Researcher: The target is a putative quinol monooxygenase from Ensifer, possibly just one domain of it: MSKTFYQVIAYYHSKPGCGDAVEARLHELAMASRAESGNIAYAFYRSPENTDHFAILEEYVDEAAFGAHRCSAHFQTIALEKIVPMLETRNVKGFVCSR

The starting binder is a nanobody, numbered sequentially along its chain: EVQLVESGGGLVQPGGSLRLSCAASGYTSSIVVNGWYRQAPGKGREFVAAISTEGQTSYADSVKGRFTISRDNSKNTVYLQMNSLRAEDTAVYYCAALVDGEDSYYYWGQGTQVTVSS

Here is the predicted structure of the unmutated complex.
Amino acid sequence: MSKTFYQVIAYYHSKPGCGDAVEARLHELAMASRAESGNIAYAFYRSPENTDHFAILEEYVDEAAFGAHRCSAHFQTIALEKIVPMLETRNVKGFVCSR
Amino acid sequence: EVQLVESGGGLVQPGGSLRLSCAASGYTSSIVVNGWYRQAPGKGREFVAAISTEGQTSYADSVKGRFTISRDNSKNTVYLQMNSLRAEDTAVYYCAALVDGEDSYYYWGQGTQVTVSS
């Protein structure tokens, strides 16, 4: 049996002064994302060295489950409509991992 | 490098139907989600519907049961079937595509006007 999962690592760098607003939206996004049937884990971290910088570590049962995440209403309304306009940069990487 | 062109907008009476089309060109194999958004006068752009390459769909609560998003992969075209239209559905409708790669980009079409009035 395969012991693979799909790992996603995202880096969000907010516009100056937007870090608190981004954090508040990330709390909402994380809660909704953990409720997805294909989500294994969703955690985000705010850098103490630059409070406008965030890392988001996500795990999904497979790449198709990450596709469902990106299609979800909460991703569209929270991540794309609300968070992304407050970002200067956004980098997202995904890859298959084994345990 | 994705270009999106919407069509199918127009004037329709309350209770009527329209089907919007969104034709994609360019790096279409990198599209992972297609969506529809709308913007009414004086308001921000709001989510309407989305479809993934695996066929999964989502809808805003305000349109569930009335609107259907679908995709024809052979034509690189996404559709929004709008039934039971109401005055509050009046807006410019935008097609959107989320493109996956090293950097993820969200591309927008230029919009098509939908007007619901008697």

How does it sit?

Modeller: The structures and binding effects here all come from computation rather than measurement. The nanobody lies against a helical stretch of the target, E63 to E81, and reaches a neighbouring strand. Its CDR1 valines touch target R70, CDR2 runs along A64 to A73, and framework Y37 and F47 meet Q76. CDR3 contacts R70, Q76, L80 and the strand's N91.

Researcher: Binder S52, in CDR2, rests against target C71. Predict the consequence of S52H for target engagement.

Modeller: Probably much weaker engagement. No reliable pose emerges. A histidine ring may be hard to accommodate in these surroundings.

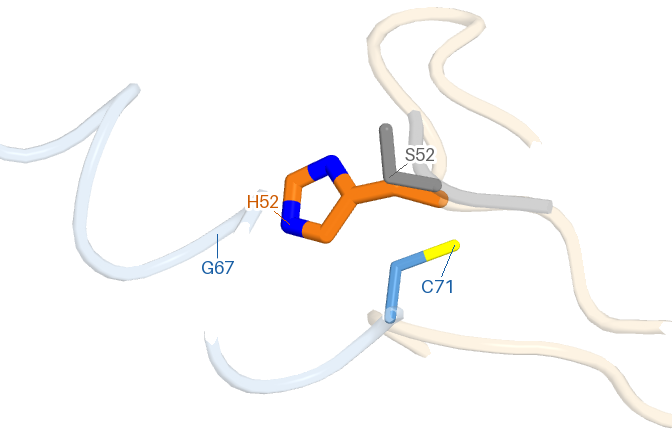
S52H near target G67 and C71, with the old side chain gray, the new one orange and target residues blue. Throughout, dashed lines are the polar contacts of just the one model drawn; the text goes by what most predictions agree on, which may be fewer bonds.

Researcher: How is binding affected by S52H with D103N? Binder D103, in CDR3, only grazes target R90.

Modeller: Very negatively, by prediction, again without a dependable pose. S52H does that alone, so we learn little about N103.

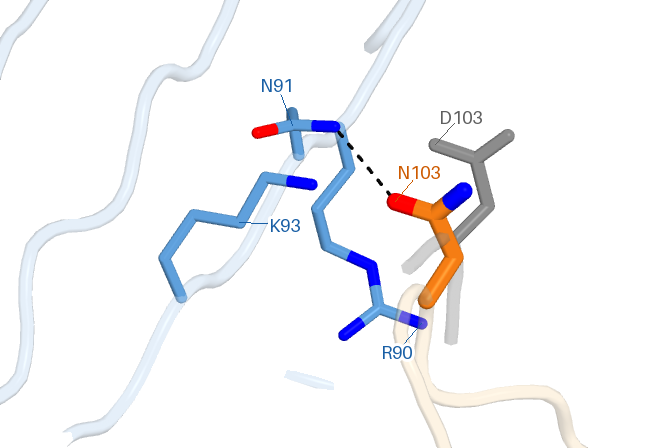
D103N with target R90, N91 and K93.

Researcher: Does D103L, at that same lightly touching position, compromise recognition?

Modeller: No, predicted recognition is about the same. L103 leans on target T89, binder S104 hydrogen-bonds to the R90 backbone, and S58 adds contacts with C71 and A73. The acid at 103 seems dispensable, but these additions bring no clear gain.

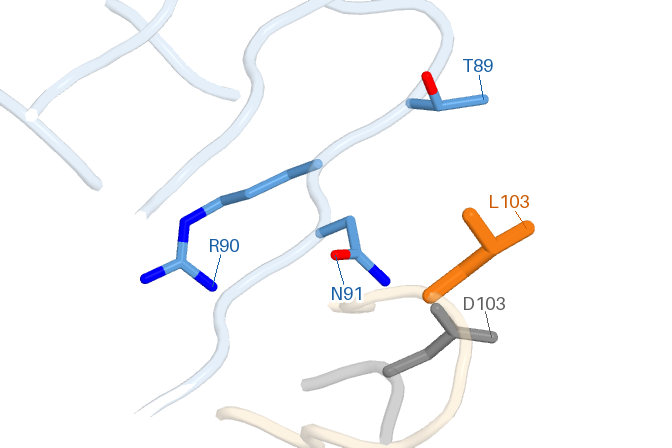
D103L with target T89, R90 and N91.

Researcher: Binder E102, in CDR3, hydrogen-bonds through its backbone to target N91. Where does E102Y plus S52H land relative to the parent sequence?

Modeller: Far below it in the predictions, with no trustworthy pose. The histidine could account for that by itself.

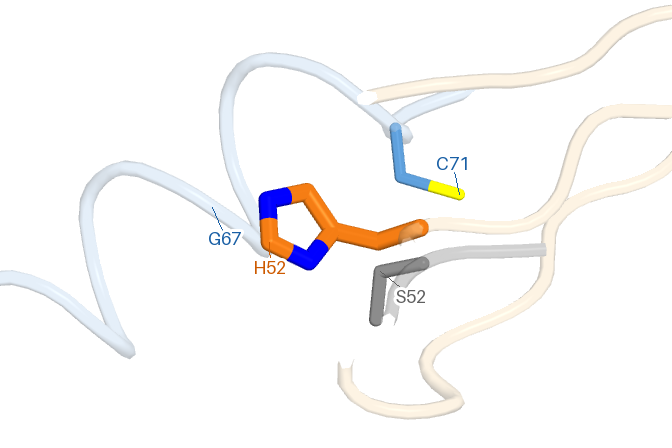
S52H beside target G67 and C71.

Researcher: Binder S58, in CDR2, hydrogen-bonds to the target's C71 backbone and touches S72 and A73. What do you predict for S58G?

Modeller: Probably stronger engagement, and this becomes the parent sequence. G58 merely brushes C71, and binder A50 loses contact with Q76. Fewer contacts don't explain a gain; perhaps glycine's small size or flexibility lets CDR2 settle better.

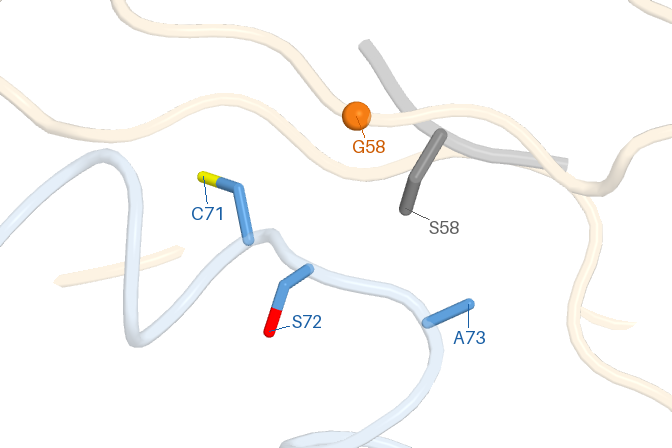
S58G with target C71, S72 and A73.

Researcher: Binder D100, in CDR3, forms a salt bridge with target R70. How is binding affected by D100Y?

Modeller: The predicted effect is strongly negative, and the pose becomes uncertain. Tyrosine cannot supply the negative charge that pairs with arginine, a likely cause.

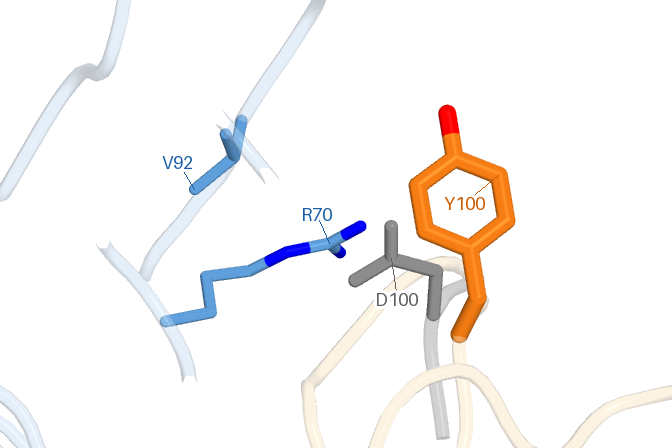
D100Y with target R70 and V92.

Researcher: In this parent sequence, S52 touches target G67, while E102 skims R90 and N91. Does S52H with E102Y compromise recognition here?

Modeller: Yes, predicted recognition suffers greatly. H52 still meets G67, but Y102 finds no lasting contact. Binder Q56 gains a hydrogen bond to the A64 backbone while E54 leaves A64, suggesting CDR2 shifts. Either substitution could contribute.

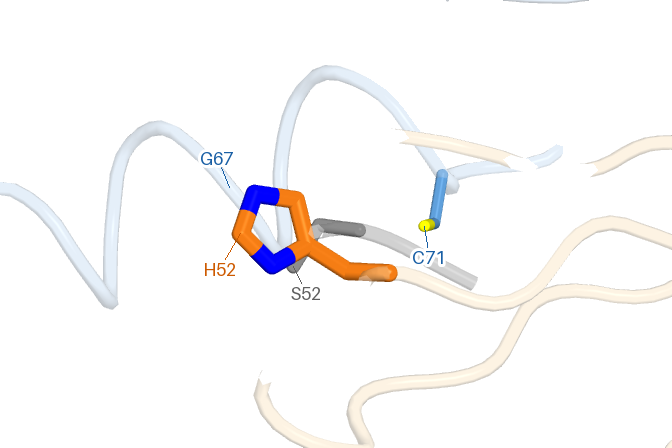
S52H next to target G67 and C71.

Researcher: Binder Q56, in CDR2, lies against target G67 and A68, and D100 pairs with R70. Where does Q56E with D100E land?

Modeller: On par in the predictions, so the parent sequence stays. E56 keeps both contacts and adds A64, and E100 preserves the salt bridge. Both resemble what they replace, though opposing effects could be cancelling.

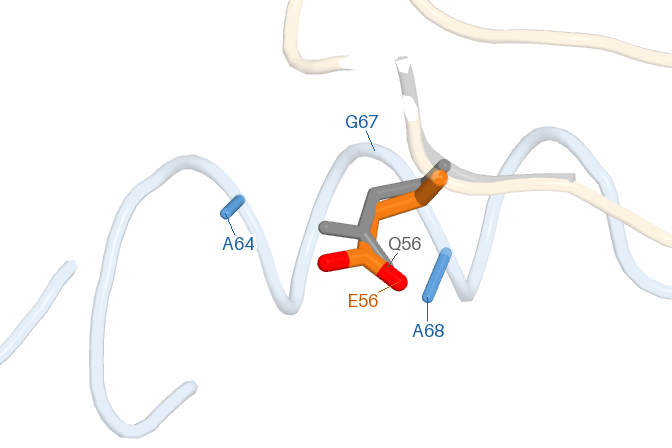
Q56E with target A64, G67 and A68.

Researcher: Predict the consequence of D100W, replacing the acid that pairs with R70.

Modeller: Probably weaker engagement. W100 rests on target V92, but the salt bridge is gone. Hydrophobic contact apparently doesn't repay the lost charge pairing.

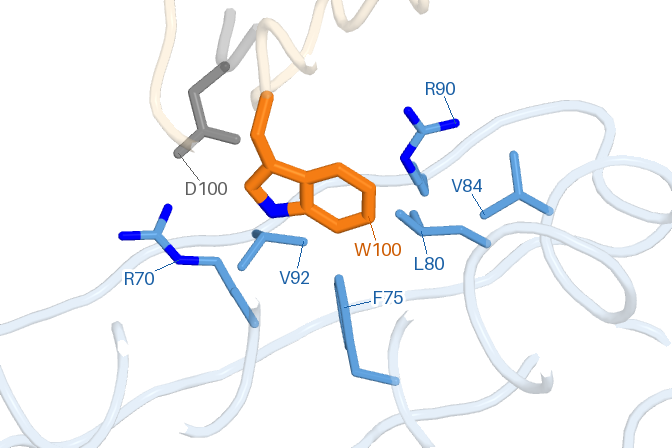
D100W with target R70, F75, L80, V84, R90 and V92.

Researcher: With S52 on G67 and D103 just reaching R90, how does S52H plus D103N affect binding in this parent sequence?

Modeller: Very negatively, as modelled. H52 stays on G67 and N103 only grazes R90 and N91. Binder V33 loses R70 and E54 loses A64, so the ring may be displacing its neighbours.

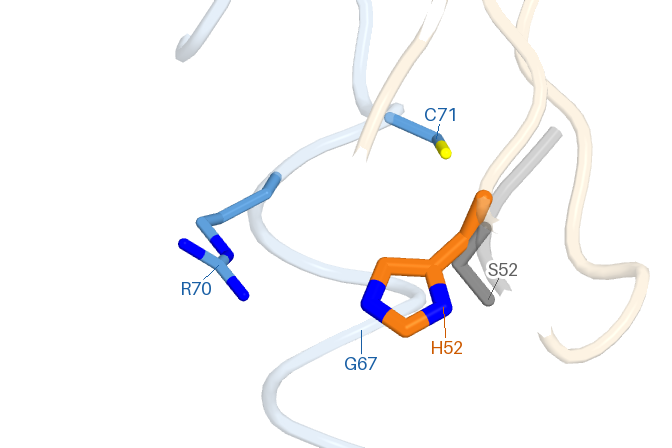
S52H with target G67, R70 and C71.

Researcher: Does S52H with Q56E compromise recognition? The old residues both touch G67, and Q56 also meets A68.

Modeller: Yes, severely in the prediction, leaving no credible pose. Q56E was tolerated alongside D100E, so I suspect the histidine more.

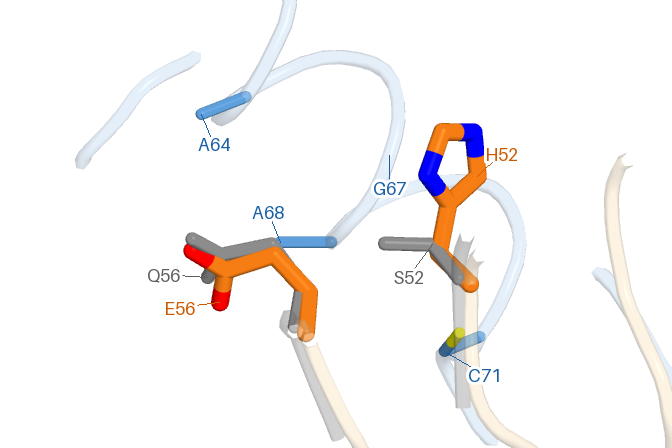
Q56E and S52H with target A64, G67, A68 and C71.

Researcher: Binder G58 brushes C71, and S104, in CDR3, hydrogen-bonds to target R90. Where does G58A with S104R land?

Modeller: Far below the parent sequence, by prediction. A58 touches S72, while A50 shifts from C71 to Q76 and S52 from G67 to C71. R104 loses the hydrogen bond and hardly reaches V84 and R90. A displaced CDR2 and repulsion between arginines are both plausible causes.

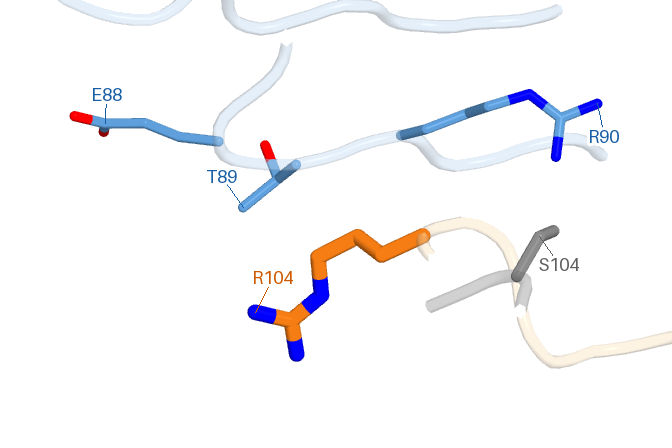
S104R with target E88, T89 and R90.

Researcher: What engagement do you predict for Q56L, where glutamine lies on G67 and A68?

Modeller: Probably far weaker, with no convincing pose. Beside such small residues the helix backbone is accessible, which may suit an unbranched polar side chain better than leucine.

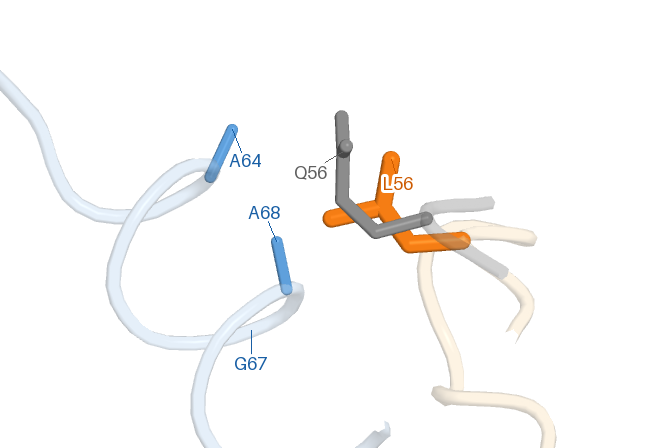
Q56L with target A64, G67 and A68.

Researcher: Binder A50, in CDR2, touches C71, and S104 bonds to R90. How is binding affected by A50L with S104G?

Modeller: The prediction is sharply negative, and no pose is reliable. Leucine may crowd the helix, and glycine removes a hydrogen-bonding hydroxyl; I can't separate the two.

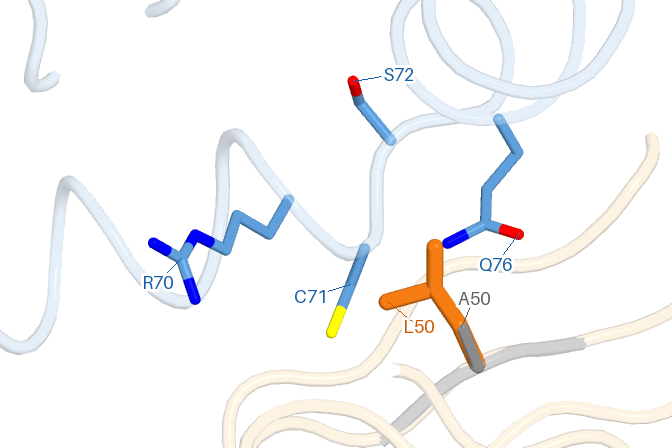
A50L, laid onto the earlier design's pose, with target R70, C71, S72 and Q76.

Researcher: Does D100E with D103N compromise recognition? D100 pairs with R70, and D103 grazes R90.

Modeller: No, predicted recognition improves, and both enter the parent sequence. E100 bridges to R90 and touches V92; N103 meets T89 and hydrogen-bonds to the R90 backbone. Binder G101 gains a backbone hydrogen bond to N91, L98 reaches L80, and A50 regains Q76. The longer acid and neutral amide may together seat CDR3 against the strand, but neither is tested alone.

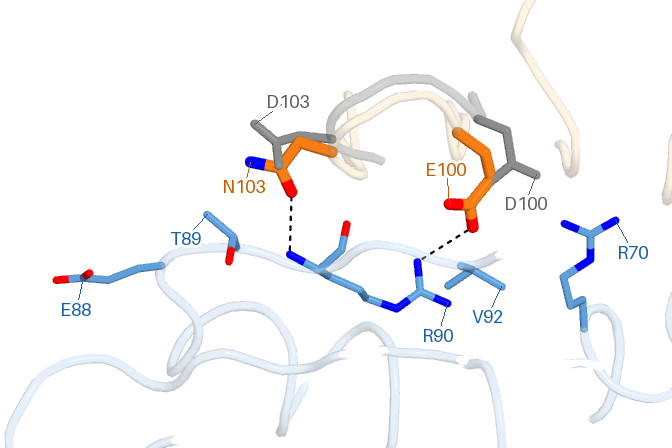
D103N and D100E with target R70, E88, T89, R90 and V92.

Researcher: Binder E54, in CDR2, sits near the like-charged target E63, and E100 contacts R90 and V92. Where does E54Y with E100V land?

Modeller: Far below in the predictions, without a dependable pose. Any relief of repulsion is probably outweighed by losing the acid at 100, although tyrosine's bulk could also hurt.

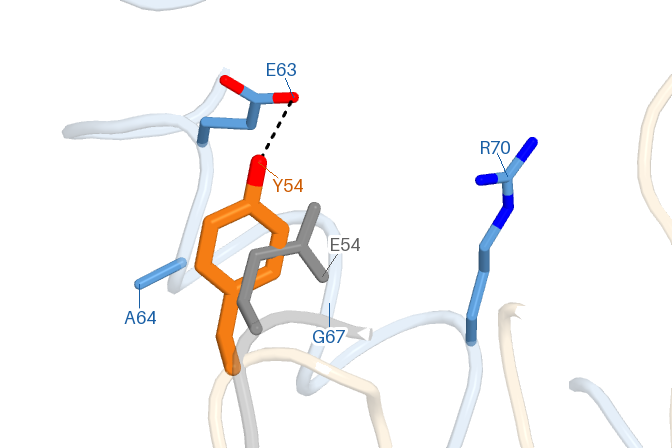
E54Y with target E63, A64, G67 and R70.

Researcher: S52 touches G67, and binder Y106, in CDR3, hydrogen-bonds to Q76 and rests on L80. Predict the consequence of S52H with Y106L.

Modeller: Probably stronger engagement, and both are carried forward. H52 touches G67 and now lies against R70, hydrogen-bonding to it. L106 keeps L80 but gives up the Q76 bond. Histidine's fit evidently depends on context: the smaller residue at 106, the earlier CDR3 substitutions, or both may let it reach R70. Neither new residue can take the credit alone.

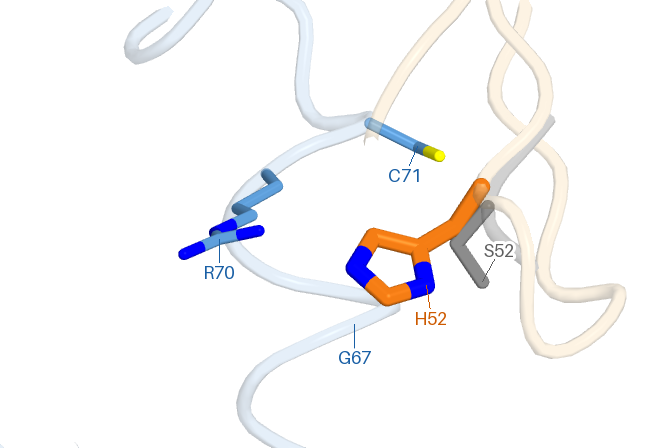
S52H with target G67, R70 and C71.

Researcher: Q56 now hydrogen-bonds to the A64 backbone and touches A64, G67 and A68, while E102's backbone bonds to N91. How is binding affected by Q56E with E102Y?

Modeller: Very negatively, as computed. E56 moves to C71, and Y102 has no stable contact. Binder Y37 loses its packing against target E81, R45 its salt bridge to E81, and L98 its contact with F75. That suggests the whole nanobody shifts.

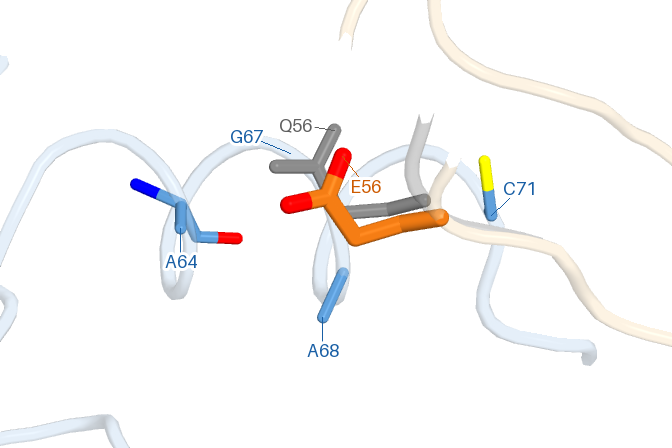
Q56E with target A64, G67, A68 and C71.

Researcher: Binder N34, in CDR1, has no steady target contact. Does N34T with Q56E, at that A64-bonded glutamine, compromise recognition?

Modeller: Yes, greatly, by prediction. T34 makes no steady contact either, and V33 loses R70. E56 keeps its packing but not the hydrogen bond, since glutamate cannot donate one to a backbone carbonyl. That may matter now, whereas the earlier parent sequence that tolerated E56 with D100E lacked this bond. T34 could also disturb CDR1.

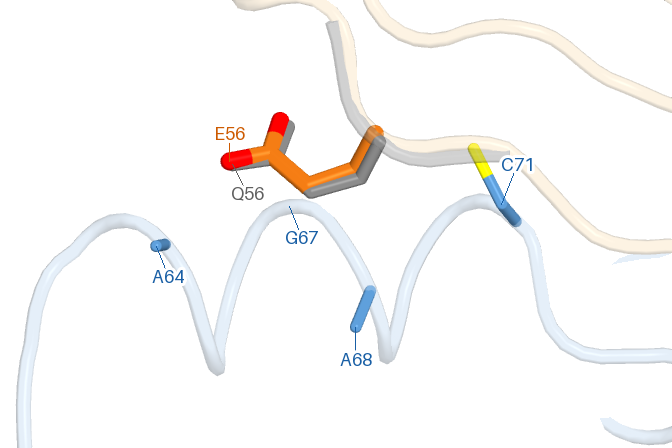
Q56E beside target A64, G67, A68 and C71.

Researcher: Which design comes out best overall?

Modeller: The one carrying S52H, S58G, D100E, D103N and Y106L, predicted to bind far better than the start, with a confidently modelled interface: EVQLVESGGGLVQPGGSLRLSCAASGYTSSIVVNGWYRQAPGKGREFVAAIHTEGQTGYADSVKGRFTISRDNSKNTVYLQMNSLRAEDTAVYYCAALVEGENSYLYWGQGTQVTVSS

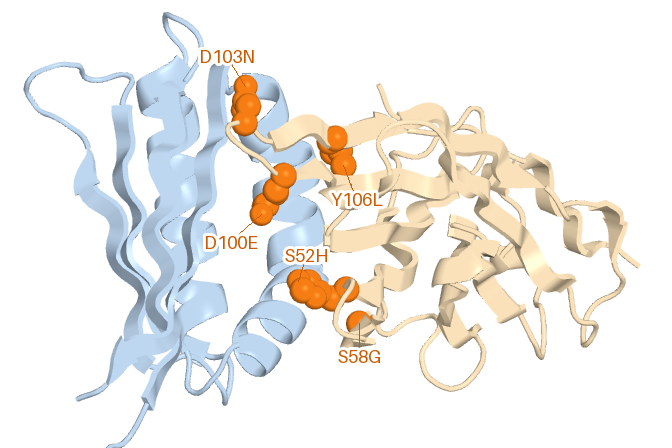
The final complex, target pale blue and binder pale orange, with side chains that differ from the start as orange spheres.

Researcher: What does this target want from a binder?

Modeller: The predictions favor an acid at binder position 100, where glutamate finally bridges both target R70 and R90. Along the strand, they favor N103 and S104 hydrogen-bonding to R90, with E102's backbone meeting N91.

Against the helices, they favor small residues at 50 and 58 and a hydrogen-bond donor, glutamine, at 56. Leucines at 98 and 106 cover the hydrophobic patch of F75 and L80, while framework Y37, R45 and F47 hold the region around Q76 and E81. Histidine at 52 engages R70, but is favored only alongside E100, N103 and L106.

They argue against aromatic or hydrophobic residues at 100 and leucine at 56. Bulk at 50, tyrosine at 54 or 102, glutamate at 56 in the final design, and replacing S104 also look risky, though that evidence comes only from paired substitutions.